# Mutating a nanobody against a Brachyspira DUF5678 protein

The target is a DUF5678 domain-containing protein from Brachyspira, possibly one domain of it: MFEVENKFYEEHIKEFREKYLGKHIVIKGNELKGIYNSDEEAINESIKTMELGTFAVKIVSSNDEDTNWRFYSRVNF

Starting nanobody, numbered sequentially along the chain: QVQLQESGGGLVQAGGSLRLSCAASGNTDSINNAGWYRQAPGKEREFVAGIFFGKTNYADSVKGRFTISRDNAKNTVYLQMNSLKPEDTAVYYCAALDTAIYRVYWGQGTQVTVSS

Folding the sequences together gives this model.
Amino acid sequence: MFEVENKFYEEHIKEFREKYLGKHIVIKGNELKGIYNSDEEAINESIKTMELGTFAVKIVSSNDEDTNWRFYSRVNF
Amino acid sequence: QVQLQESGGGLVQAGGSLRLSCAASGNTDSINNAGWYRQAPGKEREFVAGIFFGKTNYADSVKGRFTISRDNAKNTVYLQMNSLKPEDTAVYYCAALDTAIYRVYWGQGTQVTVSS
Repeated sequence: MFEVENKFYEEHIKEFREKYLGKHIVIKGNELKGIYNSDEEAINESIKTMELGTFAVKIVSSNDEDTNWRFYSRVNF
Repeated sequence: QVQLQESGGGLVQAGGSLRLSCAASGNTDSINNAGWYRQAPGKEREFVAGIFFGKTNYADSVKGRFTISRDNAKNTVYLQMNSLKPEDTAVYYCAALDTAIYRVYWGQGTQVTVSS
């Protein structure tokens, strides 16, 4: 499930780096849901339409080894 | 590791009030970023209220009736629910963000039933 979001990012990585370097983007499934300047904006805007833990926040970086995936956890209790 | 425990649910008549509590335990300040979701039978879980990064948000359906608050000394977040309606009947879940490791935690839920 979150493998989908990681693959989506990698398939678009050149475009995202050119357009959104340093941004906090929100990805769910095969969709870019929003582009924000901080985790605060990303979380507070995304919770209006999506359940917490079902979308990922990714900080767009020039370094492929950067693993700035945040709040990307769908944990059933 | 963070654990969230909800309490305060129950059966109440329409127009009544309830106060839910969500206590956090573990090795983190996770209650600083916490909120409430609810799930009625046959529906998706929906956002109710939350305090995230110092900002308070409410779903439109509960504005003016529900109030979220936090007691840092008790590591607890509260949901005061006033003017309850049958459509507020749901399991209410606490969720929290741990911003040190960027994880989301969920409680087990507490049942709120509002009779007409």

All structures and binding effects described here were computed, and none was measured.

1. Carrying Asn57Leu in CDR2, the binder was predicted to bind less well than the starting sequence, which remained the working design. Asn57 had formed a hydrogen bond with target Asn44. Leucine lay against target Asn44 and Ile47 but could not supply that bond, and the binder's Phe52 also lost its backbone hydrogen bond to Asn44 and its contact with target Ile43. Nonpolar contact seemed a poor trade for polar pairing here.

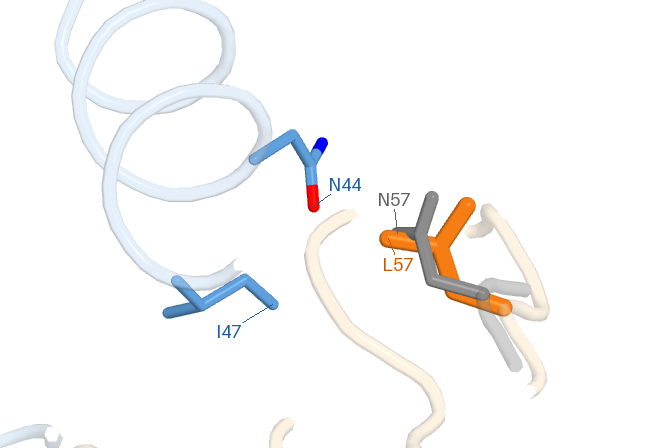
Asn57Leu beside target Asn44 and Ile47, with the old side chain in gray, the new one in orange and target residues in blue. Throughout, dashed lines are the polar contacts of just the one model drawn; the description keeps to bonds found in a majority of the models.

2. Phe53Ile in CDR2, together with Tyr105Asn in CDR3, was likely a setback and was not kept. Phe53 had touched target Asp39, Glu40, Ile43 and Phe71, whereas the shorter isoleucine reached only the two acidic residues. Position 105 made no lasting contact in either form. Lost hydrophobic packing was a plausible cause, though the two mutations were not separated.

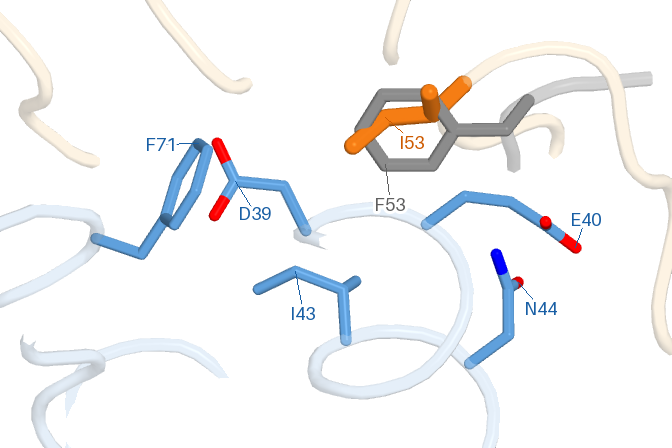
Phe53Ile with target Asp39, Glu40, Ile43 and Phe71.

3. All told, the Phe53Leu mutant was predicted to bind about as well as the working design, which stayed in place. Leucine gave up target Phe71 but, unlike isoleucine, still reached Ile43 as well as Asp39 and Glu40. An aromatic ring therefore appeared dispensable at this position.

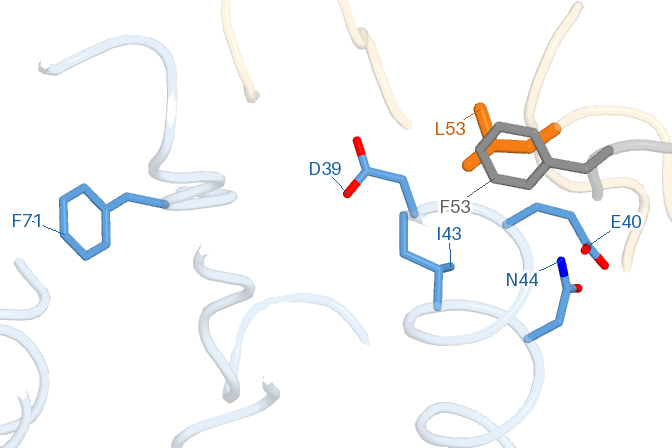
Phe53Leu with target Asp39, Glu40, Ile43 and Phe71.

4. Lys55Arg in CDR2 and Tyr102Trp in CDR3 together tightened the predicted hold on the target, and this mutant became the working design. Lys55 had simply rested on target Asn44. Arginine added salt bridges to Glu40 and Glu45, although it came near the target's positively charged Lys48. Tryptophan lost the hydrogen bonds of Tyr102 to target Arg70 and the Phe71 backbone, but its larger ring touched both residues and extended to Asp39 and Ile43. Either mutation could have supplied the gain.

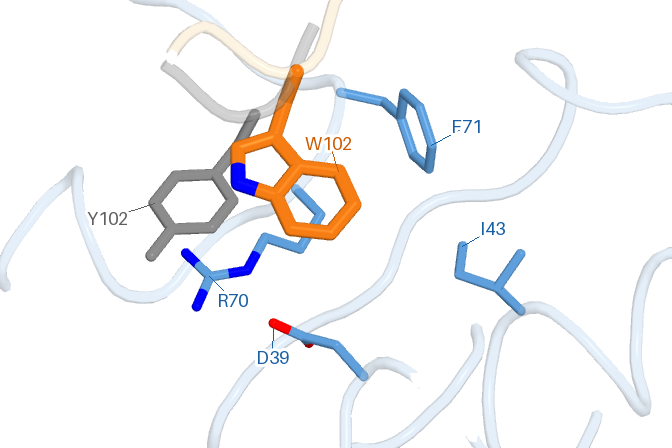
Tyr102Trp with target Asp39, Ile43, Arg70 and Phe71.

5. Trp102Gly was computed to be unfavorable for binding, so tryptophan stayed. With the side chain gone, the packing against target Asp39, Ile43, Arg70 and Phe71 disappeared, leaving a backbone hydrogen bond to Phe71. That bond apparently could not replace the surface covered by a large ring.

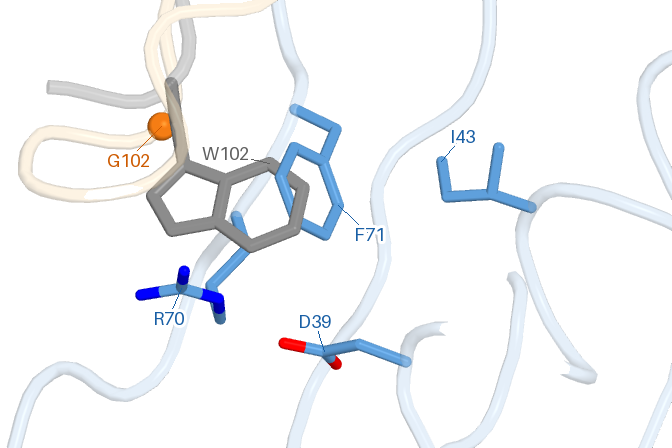
Trp102Gly with target Asp39, Ile43, Arg70 and Phe71.

6. Combining Arg55Lys with Trp102Gly brought a predicted loss in complex formation relative to the working design. Lysine kept the salt bridge to target Glu40 and the contact with Asn44, but not the bridge to Glu45. Glycine again offered only a backbone bond to target Phe71. Since Trp102Gly had been harmful alone, this mutant said little about position 55.

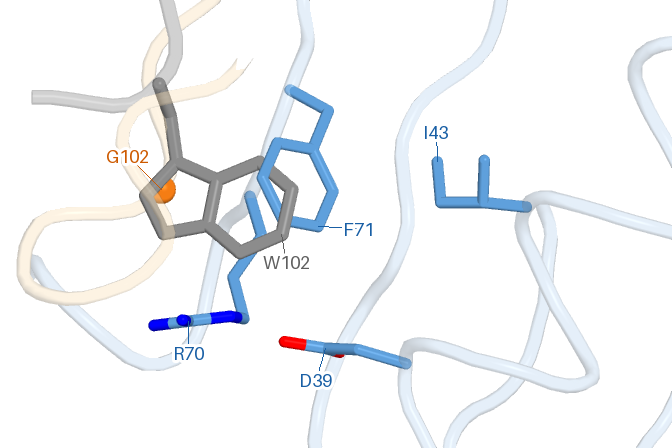
Trp102Gly, one of the two mutations, with target Asp39, Ile43, Arg70 and Phe71.

7. With Val104Ala in CDR3, the binder showed improved predicted binding and became the new working design. Valine had touched target Leu52 and Phe71, and alanine kept only Leu52. In the binder's framework, however, Tyr37 gained hydrogen bonds to the backbone of target Ile47 and Met50, and Phe47 reached target Lys48. The smaller side chain may have let the framework settle more snugly, outweighing the loss of a salt bridge between binder Arg45 and target Glu51.

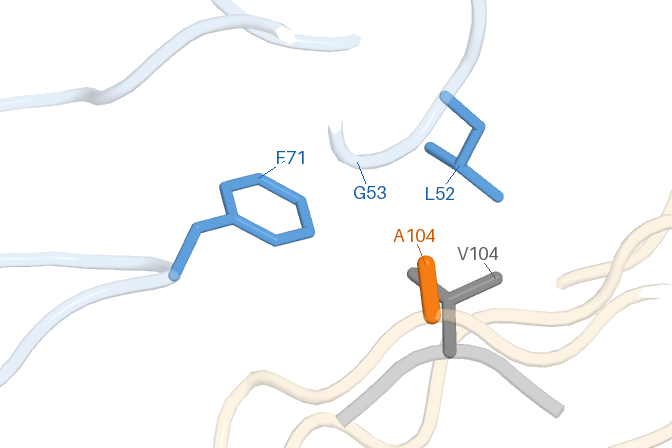
Val104Ala with target Leu52, Gly53 and Phe71.

8. The CDR2 pair Phe52Leu and Phe53Trp was probably a step backward and was dropped. Leucine at binder position 52 kept the backbone hydrogen bond to target Asn44 but lost the ring's packing against target Ile43, Ile47 and Leu52. Tryptophan touched target Glu40 and Ile43 just as Phe53 had. The contacts thus pointed toward position 52, without proving it responsible.

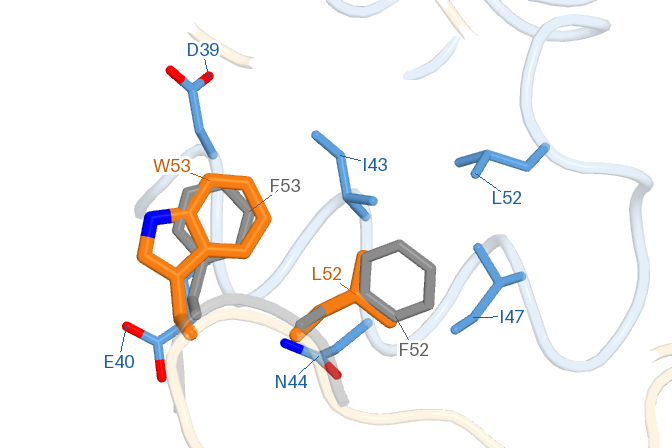
Phe52Leu and Phe53Trp with target Asp39, Glu40, Ile43, Asn44, Ile47 and Leu52.

9. Overall, the Asn57Lys mutant was predicted to bind far more weakly than the working design. Lysine touched target Asn44 without hydrogen bonding to it and placed its positive charge beside target Lys48. The binder's Tyr37 also lost its bond to the backbone of target Ile47. Charge repulsion may have compounded the loss of the asparagine's hydrogen bond.

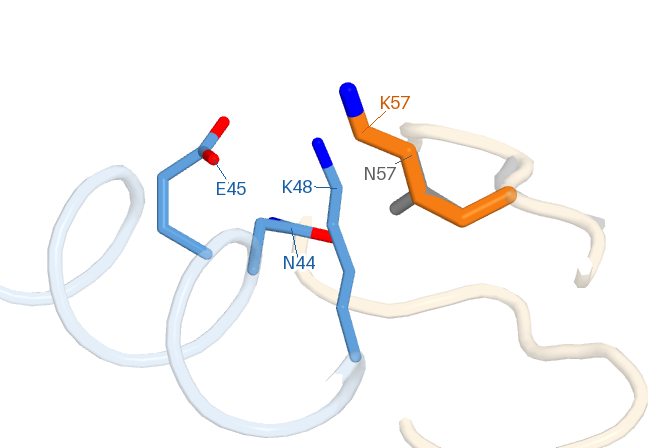
Asn57Lys with target Asn44, Glu45 and Lys48.

10. The next mutation, Asn57Tyr, left the modelled hold on the target much looser. Tyrosine made no hydrogen bond to target Asn44 and only grazed Lys48. The binder's Phe52 and Arg55 lost their links to Asn44 as well. Nonpolar, charged and aromatic replacements had now all fared worse, suggesting that this spot needed a compact polar partner for Asn44.

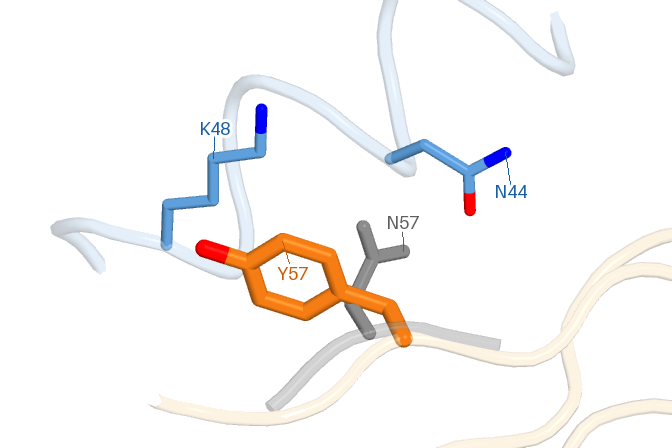
Asn57Tyr with target Asn44 and Lys48.

11. Phe52Val in CDR2 with Leu97Tyr in CDR3 was predicted to be strongly unfavorable. The mutant could not be placed reliably on the target, so its contacts could not be read. Valine removed the ring that had covered target Ile43, Ile47 and Leu52, while tyrosine put a bulkier, more polar group where leucine had met Ile43. Either could have disturbed the fit.

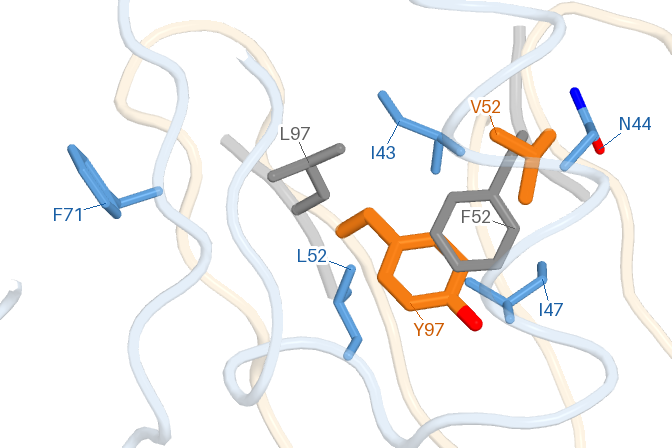
Phe52Val and Leu97Tyr with target Ile43, Asn44, Ile47, Leu52 and Phe71.

12. For Leu97Phe with Ala104Val, both in CDR3, the predicted consequence was little difference, and the working design was retained. Phenylalanine added target Leu52 and Phe71 to the existing Ile43 contact, and valine regained Phe71. Meanwhile the binder's Tyr37 lost the two hydrogen bonds that had arrived with Ala104. Extra CDR3 packing may have offset a poorer framework fit.

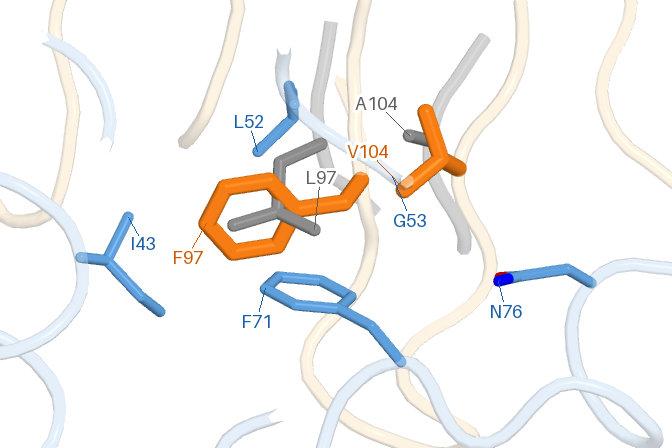
Leu97Phe and Ala104Val with target Ile43, Leu52, Gly53, Phe71 and Asn76.

13. Carrying Arg55Lys alone, the binder was essentially unchanged in predicted binding, and arginine was kept. Lysine still lay against target Asn44, losing both the salt bridge to Glu45 and the unfavorable closeness to Lys48. Those effects may have cancelled. The result hinted that Tyr102Trp had supplied most of the gain in mutant 4, although the background now also included Ala104.

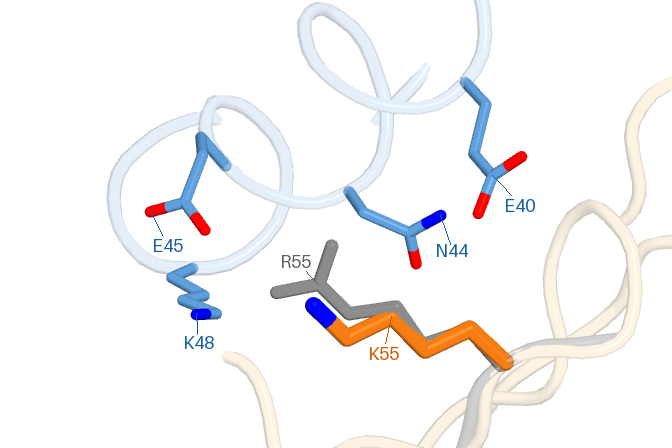
Arg55Lys with target Glu40, Asn44, Glu45 and Lys48.

14. Phe52Tyr paired with Arg55Thr was likely a setback and was not carried forward. Tyrosine preserved the backbone bond to target Asn44 and the packing on target Ile47 and Leu52, but lost Ile43. Threonine touched Asn44 but had no charge to offer target Glu45. A hydroxyl near a hydrophobic patch and a shortened, neutral residue at 55 were both possible causes.

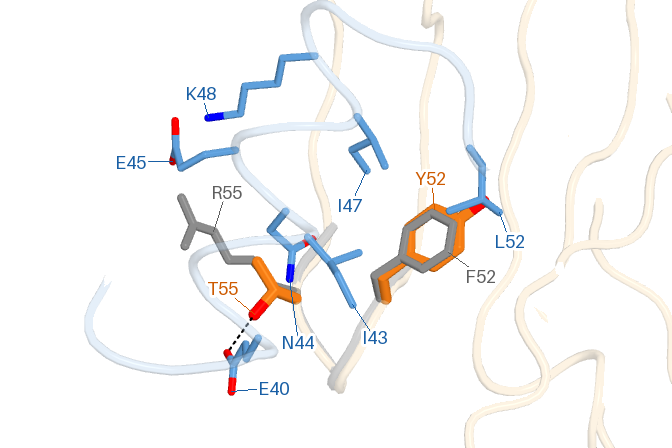
Phe52Tyr and Arg55Thr with target Glu40, Ile43, Asn44, Glu45, Ile47, Lys48 and Leu52.

15. On balance, the Phe53Tyr mutant was expected to bind much like the working design and did not replace it. Tyrosine kept target Glu40 and Ile43 and also touched Asp39. This partly acidic surface seemed to accept a hydroxyl without rewarding it.

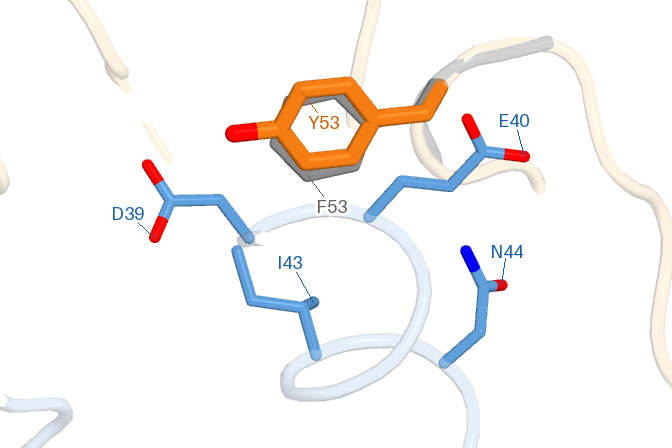
Phe53Tyr with target Asp39, Glu40, Ile43 and Asn44.

16. Changing Phe52 alone, as Phe52Ala, greatly loosened the predicted hold on the target. No dependable binding arrangement emerged. A methyl group could hardly span target Ile43, Ile47 and Leu52 as the ring had, and this single mutation gave the clearest evidence that the binder's Phe52 anchored the interface.

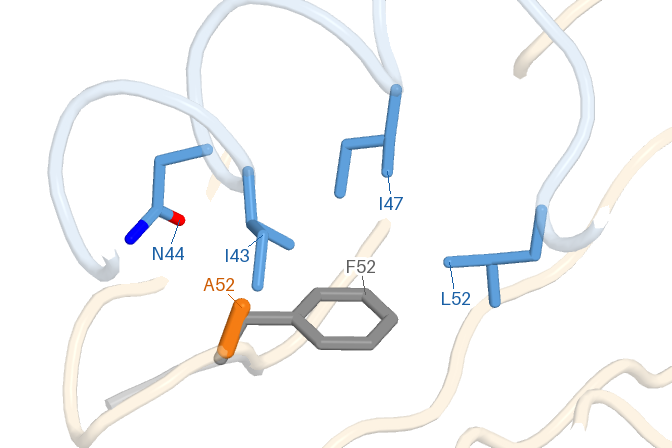
Phe52Ala with target Ile43, Asn44, Ile47 and Leu52.

17. Phe53Leu with Asn57Leu was computed to be unfavorable, leaving the working design as it was. Leu53 covered target Asp39, Glu40 and Ile43, while Leu57 touched Asn44 without the hydrogen bond. In the starting background, Phe53Leu had been neutral and Asn57Leu harmful, making position 57 the likelier cause.

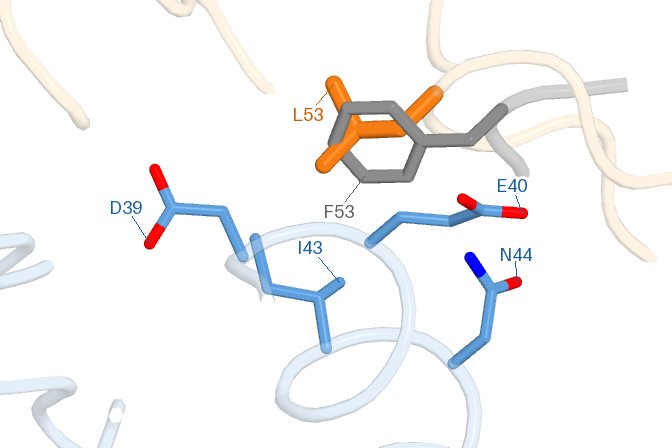
Phe53Leu, one of the two mutations, with target Asp39, Glu40, Ile43 and Asn44.

18. Arg55Ser resulted in a predicted loss in complex formation and was set aside. Serine scarcely reached target Asn44 and made no salt bridge to Glu45. Because lysine had been tolerated without that bridge, the likelier requirement was a long side chain lying along Asn44, perhaps helped by a positive charge near the target's glutamates.

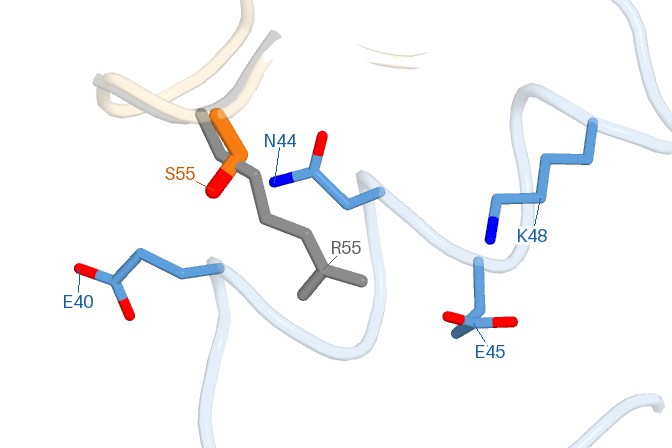
Arg55Ser with target Glu40, Asn44, Glu45 and Lys48.

19. Bearing Phe53Arg and Arg55Tyr, the binder was severely impaired in predicted binding, and its position on the target was too uncertain to assign contacts. Arginine introduced a charge where Phe53 had met target Ile43 and Glu40, while tyrosine replaced the flexible, charged chain beside Asn44 and Glu45 with a rigid ring. Their separate effects remained unknown.

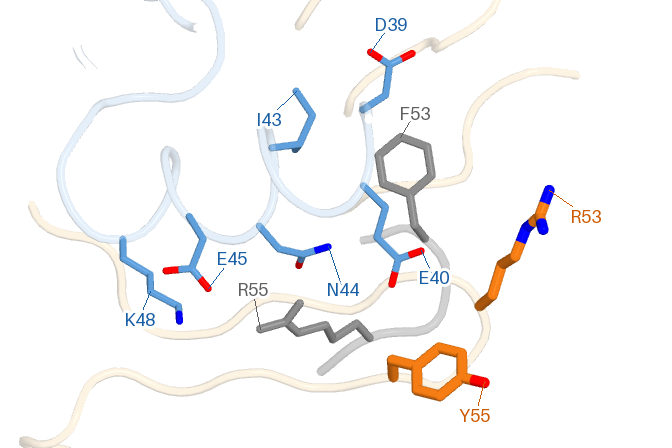
Phe53Arg and Arg55Tyr laid onto the working design's pose, with target Asp39, Glu40, Ile43, Asn44, Glu45 and Lys48.

The best design overall was mutant 7, carrying Lys55Arg, Tyr102Trp and Val104Ala. It was predicted to bind better than the starting nanobody, with moderate confidence in the modelled interface.

Final sequence: QVQLQESGGGLVQAGGSLRLSCAASGNTDSINNAGWYRQAPGKEREFVAGIFFGRTNYADSVKGRFTISRDNAKNTVYLQMNSLKPEDTAVYYCAALDTAIWRAYWGQGTQVTVSS

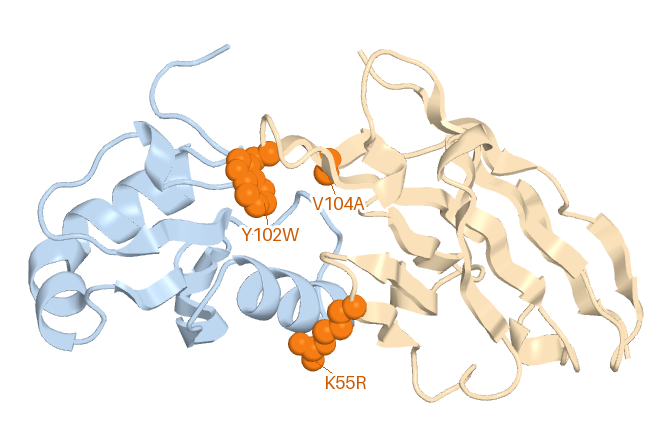
The final complex, with the target in pale blue, the binder in pale orange and side chains that differ from the start as orange spheres.

The predictions favored a binder that covered the target's hydrophobic Ile43, Ile47 and Leu52 with phenylalanine at position 52 and paired with target Asn44 through asparagine at 57. They also favored a long, positive side chain at binder position 55, either arginine or lysine, and a large ring at 102, where tryptophan lay against target Asp39 and Arg70. Position 53 accepted phenylalanine, leucine or tyrosine, each of which reached target Ile43. With leucine at 97, a small alanine was preferred at 104, apparently helping framework Tyr37 bond to the target's backbone. The binder's Phe47 and Trp106 completed that face, against target Ile47 and Leu52 respectively.

The changes to avoid, on these predictions, were shrinking the binder's Phe52, removing the side chain at 102, cutting position 55 down to serine, and replacing Asn57, especially with a bulky ring or a positive charge next to target Lys48.